# Substitutions in a minibinder against a Miro domain-containing protein

A methionine on a helix of the target, a Miro domain-containing protein from Protostomia, is contacted in two ways by the starting 86-residue minibinder: side chains pack against it, and a lysine hydrogen-bonds to its backbone. Nothing here is measured at the bench, as all structures and outcomes come from computational prediction.

Target sequence: MVAFGSTQRKNVRILLVGDQGVGKTSLILSLVSEEFPEDVPPKAEEITIPANVTPEQVPTNIVDYSSTEQSDDILKEEIVKAHVICIVYAIDDEDSLERITTHWLPRIRGAVGEDQPQKPVVLVGNKVDLVDYSTINTVLGIMERFSEVESCVECSAKTLHNISEMFYYAQKAVLHPTSPLYIMEEQDVIIH

Starting binder: QINLDASPEQAAEIQGILENAIAELAQYGRQYREAESEEEKRKIKKKVNMVILRALDQISRIVPLIYNDILEIAQYLAREFARLAQ

The two are predicted to dock like this:
């Protein structure tokens, strides 16, 4: 649970969701191995990143939900447990982008219930290496319409483009949801 | 102030991206000064974050960015907003 007025975190739990075929599991494995995986299982095992290798000194769990391997009841449980949810779409797949607002955001809201704080969401566009255009303006529009959407990023598991940024934005959404104004909150500054 | 491994042509493109971002931040700085509630201020801060995210996306398509580069760019733009919001 996030403490008001100060931060005392035991861990950050990141749940990745998205349509089949968007490359979600490849993204997760690329983050851990720093290489594009040759054999991708239908679901990645839960990953624990130790506190001492994260920028915020907070341990992080990365959870992959697979609609082909796991039930919808498991999805509800994972949404409730998560501190931040990354909705992965493929930049070259307009249907996966459309489903952010027609499926994933409503599903997340429905699982949490109206009497609980909404989960912060990061929109992650995979496969940027396959296109010469950007969906950034479209997803920034979604971010404006849906208050729970804290951030967005376009990335590629194949070329490792913006993989570290995806992780950073997810962690930031939990730890510093209204940053970037450093002169207003000194705890938001990562300075050495 | 921001050290990126960029050709002169790439550096000019990045400068243009940063200048456009700062122009947007100036508009939000005026709105922030005139805001009468904490809710309005929070909405403006979110829009500032959107400007920063767009700039980071644009720059990343020109040169590779590592974690420290991202922090430096984000901090630079956030400080410019703070100055414009005074």

That methionine is target M143. Binder helix 2 covers it with K46, M50 and L53, while helix 3 reaches target E165, Y168 and Y182. Each trial alters the parent, the best design so far, and is compared with it. Substituted residues always belong to the binder, and their contact partners to the target.

## Trial 1: L53E and R79Q

L53E with R79Q produces a large predicted loss. In the parent, L53 in helix 2 rests against target M143, S151 and Y169, whereas R79 in helix 3 only grazes I191. The variant has no reliable docked arrangement. A charge in a largely nonpolar site is the likelier cause, though the substitutions are not tested separately.

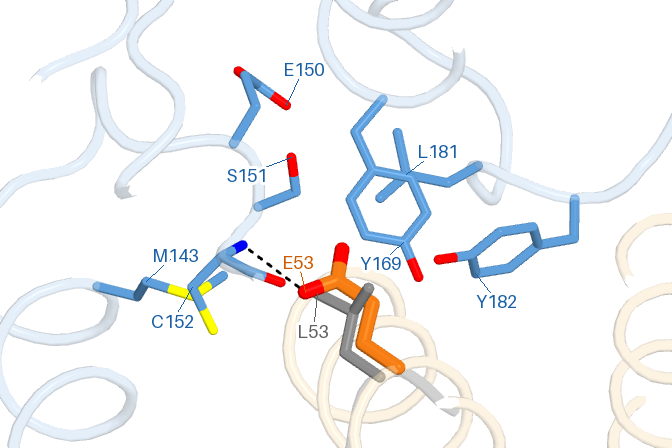
L53E near target M143, S151 and Y169, with the old side chain gray, the new one orange and target residues blue. Only one of the repeated predictions is pictured each time, with dashes for its possible hydrogen bonds; the description keeps to bonds found in a majority of the models.

## Trial 2: S60H and Q75W

With S60H and Q75W, the modelled interface is about as good as before. S60 in helix 2 scarcely reaches target H161 and N162, while histidine packs against H161. In helix 3, tryptophan lies against Y182 as glutamine does. Binder R61 also gains a hydrogen bond to the Y133 backbone, but the extra contact brings no clear benefit, and the parent stays.

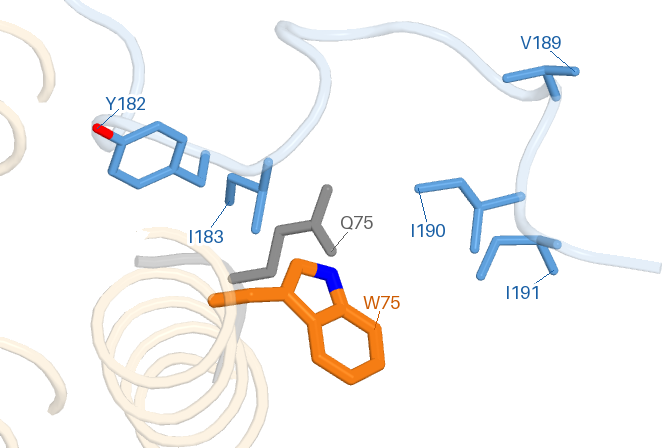
Q75W beside target Y182 and I183.

## Trial 3: Y32D and L53Q

The variant carrying Y32D and L53Q underperforms in silico, and its placement on the target is uncertain. Y32 in helix 1 has no persistent target contact, although replacing it could affect the binder's fold. Glutamine at 53 is uncharged but polar. Together with trial 1, this suggests that the patch around target M143 and Y169 prefers a hydrophobic partner.

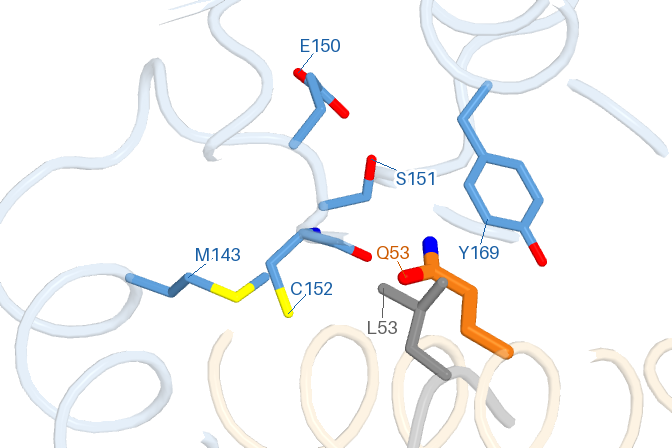
L53Q with target M143, S151 and Y169.

## Trial 4: K45Q and L71M

The modelled interface improves with K45Q and L71M, and this variant becomes the parent. K45 in helix 2 only brushes target T178, while glutamine packs against P180. In helix 3, the marginal contact of L71 with Y168 gives way to methionine lying on Y182. Both new side chains engage the same target loop, and either could account for the gain.

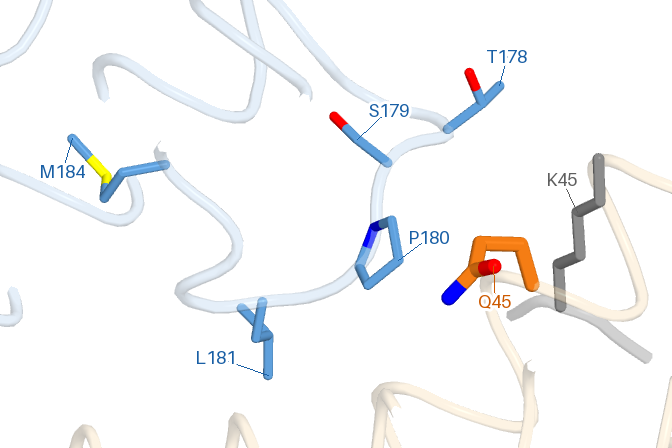
K45Q next to target T178, S179 and P180.

## Trial 5: M71Q and A78R

Introducing M71Q and A78R weakens the modelled interaction. Glutamine at 71 still meets target Y182 but is more polar than methionine. Further along helix 3, A78 sits against I183, whereas arginine contacts P180 instead. Binder Q75 also loses its hydrogen bond to the Y182 backbone. A small residue at 78 may let the helix lie closer to this loop.

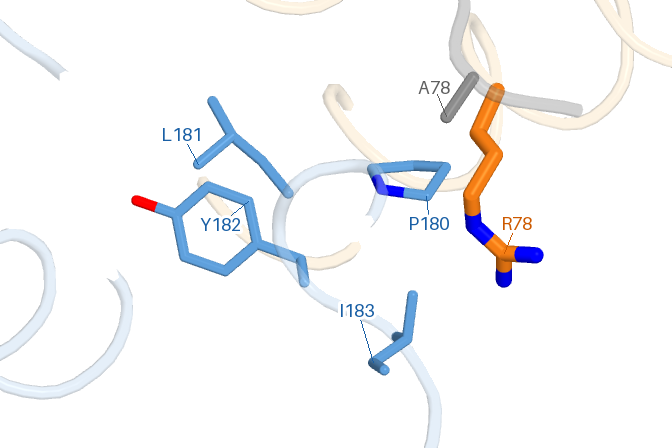
A78R alongside target P180, Y182 and I183.

## Trial 6: N49I and A78Y

N49I combined with A78Y is predicted to be damaging. N49 in helix 2 hydrogen-bonds to the backbone of target S179 and L181; isoleucine cannot, and packs against M143 and T178. Tyrosine at 78, like arginine, trades I183 for P180. The binder shifts: its Y67 moves from Y182 to P55 and Y168, Q45 leaves P180, and Q75 loses its bond to Y182. Either substitution could be dislodging it from the loop.

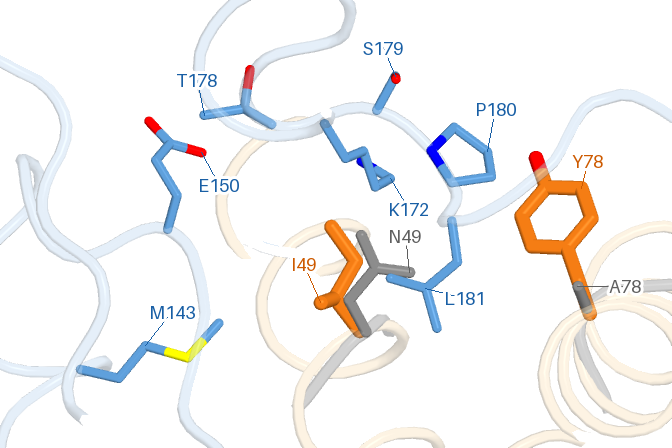
N49I and A78Y with target M143, T178, P180 and L181.

## Trial 7: N49P

On its own, N49P makes the modelled interface deteriorate sharply, leaving no dependable binding geometry. Proline lacks the side-chain amide that bonds to target S179 and L181. It also lacks a backbone NH and tends to bend helices, so distortion of helix 2 probably adds to the loss.

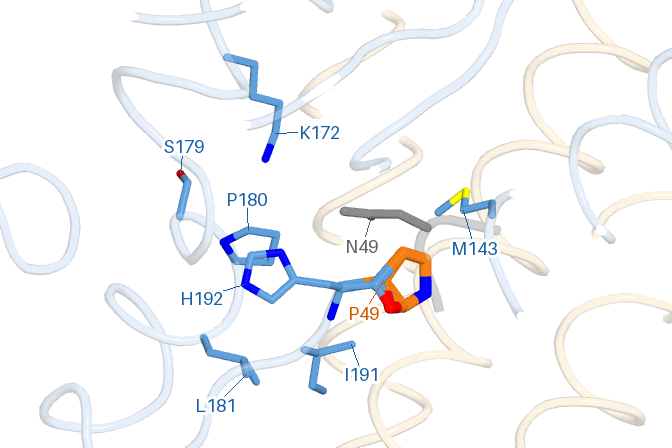
N49P near target S179, P180 and L181.

## Trial 8: I52V and R54K

I52V and R54K, both in helix 2, give a predicted gain and are carried forward. The smaller valine retains the contact of isoleucine with target L181. Lysine lies against L140 as arginine does, but without the hydrogen bond to N137. These contacts do not explain the improvement.

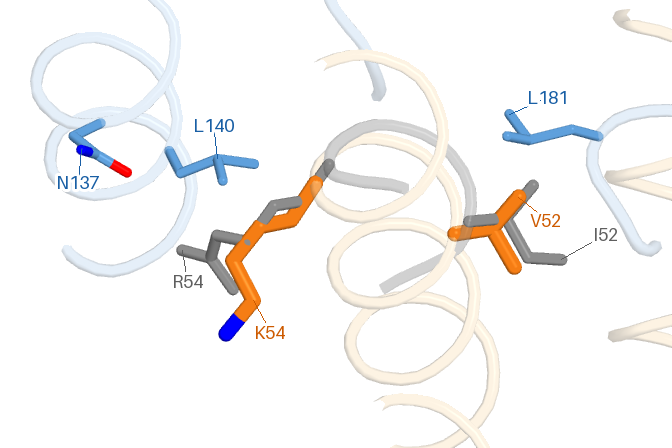
I52V and R54K with target N137, L140 and L181.

## Trial 9: K47T and Y67W

The modelled interaction gets weaker with K47T and Y67W. Threonine in helix 2 gives up the salt bridge between K47 and target E144 and finds no stable replacement. In helix 3, tryptophan extends the Y182 contact of tyrosine to S164, E165 and Y168. The lost charge pair may outweigh the broader packing, or the bulky ring may itself fit poorly.

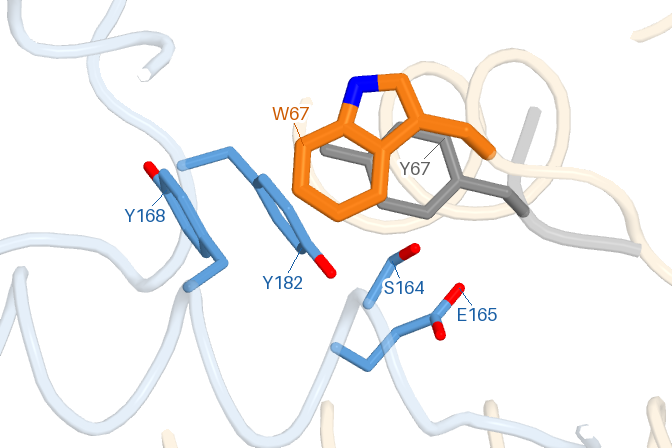
Y67W among target S164, E165, Y168 and Y182.

## Trial 10: Q45E

The single substitution Q45E underperforms the parent in silico. Glutamine packs against target S179 and P180, whereas glutamate makes only glancing contact with Y182. The binder moves, and its K46 and N49 lose backbone hydrogen bonds to S147 and S179, while V52 leaves L181. New contacts from binder S60 to N162 and from Y67 to P55 and Y168 do not compensate. The two side chains are similar in shape, which implicates the negative charge.

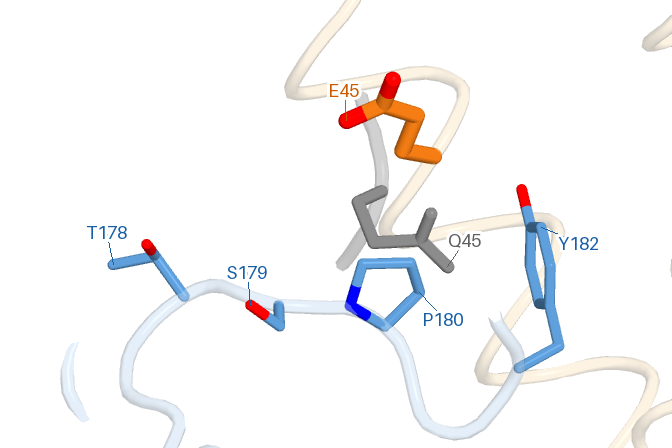
Q45E near target S179, P180 and Y182.

## Trial 11: Y67F and I73V

Y67F and I73V are predicted to be tolerated, with no clear change, so the parent is retained. Phenylalanine keeps the contact with target Y182 and adds E165, suggesting that the tyrosine hydroxyl is dispensable. Neither residue at 73, also in helix 3, contacts the target consistently.

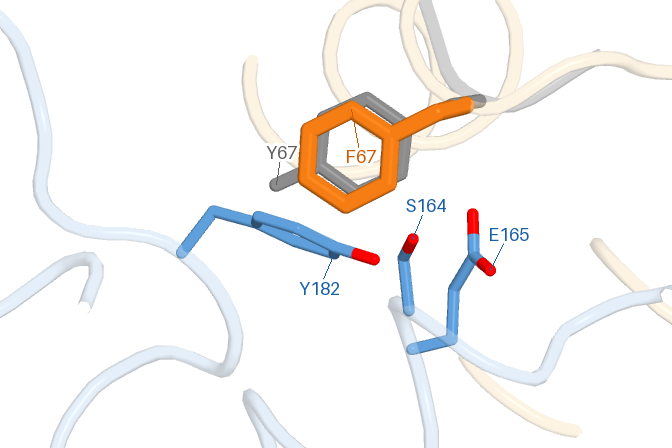
Y67F beside target E165 and Y182.

## Trial 12: Q31D and Y67R

The pair Q31D and Y67R outperforms the parent in silico and replaces it. Position 31 in helix 1 makes no lasting target contact before or after. Arginine at 67 preserves the packing on target Y182, hydrogen-bonds to the side chain and backbone of S164, and forms a salt bridge with E165. None of the aromatic residues tried here offers that charge pairing, making it a plausible source of the gain, though D31 may contribute indirectly.

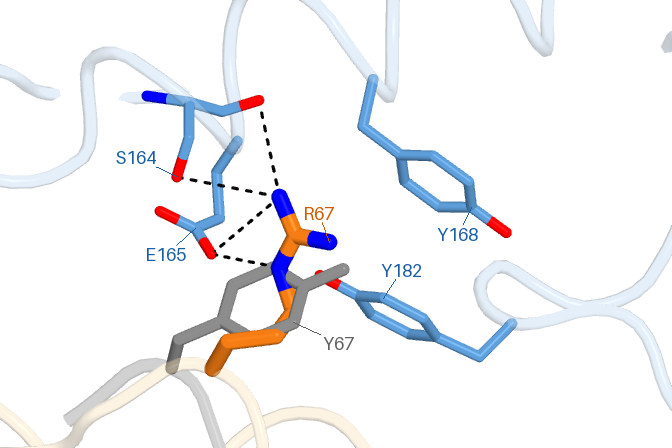
Y67R with target S164, E165, Y168 and Y182.

## Trial 13: R61Q

R61Q leaves the modelled interaction essentially unchanged and is not kept. R61 in helix 2 packs against target Y133 and S134, bonds to the Y133 backbone and pairs with E154. Glutamine merely skims S134, while binder Q75 gains packing on Y182. Despite its many contacts, the arginine appears to contribute little overall.

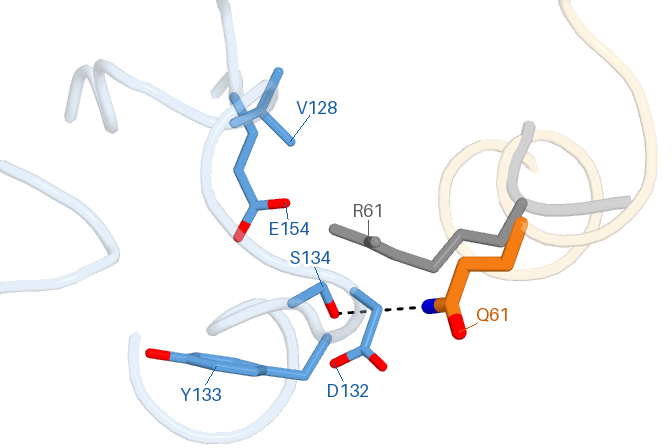
R61Q near target Y133, S134 and E154.

## Trial 14: R42H and D57Y

A predicted loss follows R42H and D57Y, both in helix 2. Histidine keeps the contact of arginine with target T178. D57 hydrogen-bonds to S134 and packs on I136, but lies near the like-charged E154. Tyrosine removes that repulsion, packs on I136 and E154, and bonds to the E154 backbone; binder N49 also gains a bond to the L181 backbone. The missing S134 bond may matter, but the contacts offer no clear explanation.

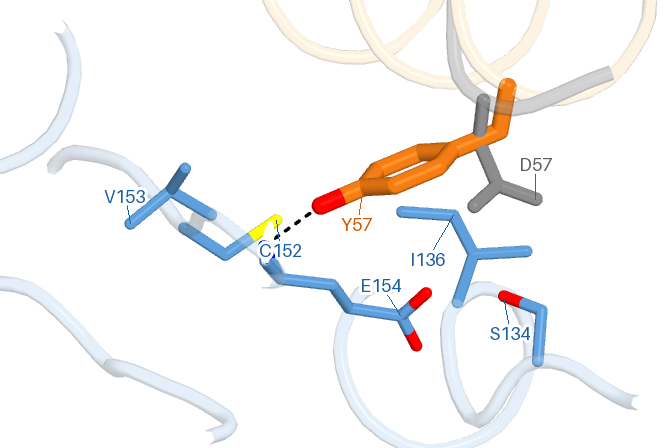
D57Y beside target S134, I136 and E154.

## Trial 15: I70Y

I70Y alone is predicted to be advantageous and enters the parent. Like isoleucine, tyrosine in helix 3 packs against target E165 and Y182, and it adds a hydrogen bond to N162. In helix 2, N49 gains a bond to the T178 backbone, L53 meets S151 and L56 meets Y182, while Q45 and R61 lose packing on S179 and Y133, respectively. The site seems to suit a ring with a polar tip.

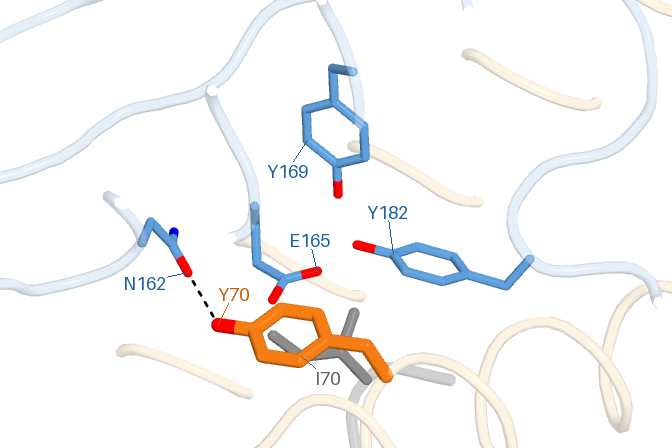
I70Y among target N162, E165, Y169 and Y182.

## Trial 16: R42K and N49D

With R42K and N49D, the modelled interface deteriorates. Lysine at 42 has little of the contact that arginine makes with target T178. Aspartate at 49 packs on L181 and bonds to its backbone, but the bonds to T178 and S179 disappear, and binder V52 leaves L181. Like isoleucine and proline, aspartate has no side-chain donor for backbone carbonyls, which may contribute to the loss.

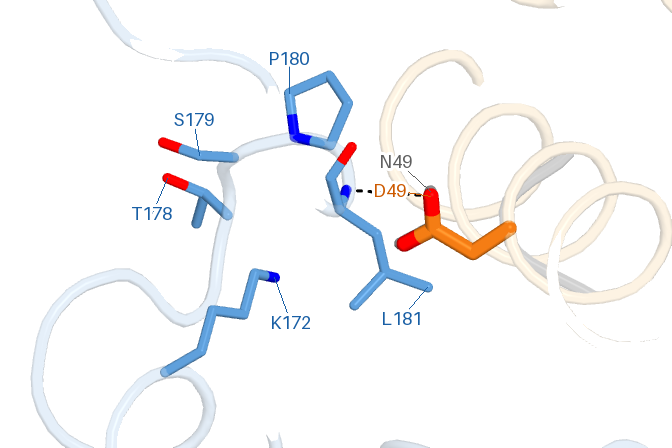
N49D near target T178, S179 and L181.

## The resulting design

The best design is that of trial 15, carrying Q31D, K45Q, I52V, R54K, Y67R, I70Y and L71M. It far outperforms the starting binder in silico, and its interface is predicted with confidence.

Final binder: QINLDASPEQAAEIQGILENAIAELAQYGRDYREAESEEEKRKIQKKVNMVVLKALDQISRIVPLIRNDYMEIAQYLAREFARLAQ

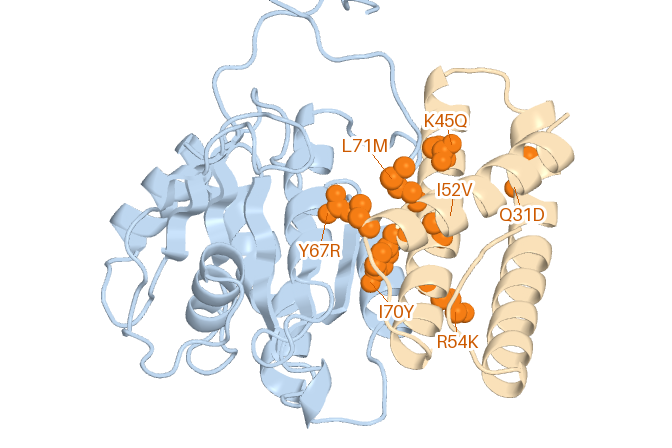
The final complex, with the target pale blue, the binder pale orange and side chains that differ from the start as orange spheres.

## What the predictions favor

On binder helix 2, the predictions favor a hydrophobic residue at 53, against target M143, Y169 and L181. Its neighbours M50 and K46 also engage M143, with the lysine bonding to the backbone there and at F146, S147 and V149, although neither is varied. K47 appears worth keeping opposite E144. The target loop from T178 to I183 seems to prefer neutral amides at binder positions 45 and 49, with asparagine at 49 bonding to its backbone.

On helix 3, the favored side chains gather around target Y182: arginine at 67 reaching S164 and E165, tyrosine at 70 reaching N162, and methionine at 71. A small alanine at 78 sits against I183. The clearest single changes are the gain from tyrosine at 70 and the losses from glutamate at 45 and proline at 49. Paired trials also argue against polar residues at 53, bulk at 78, and isoleucine or aspartate at 49.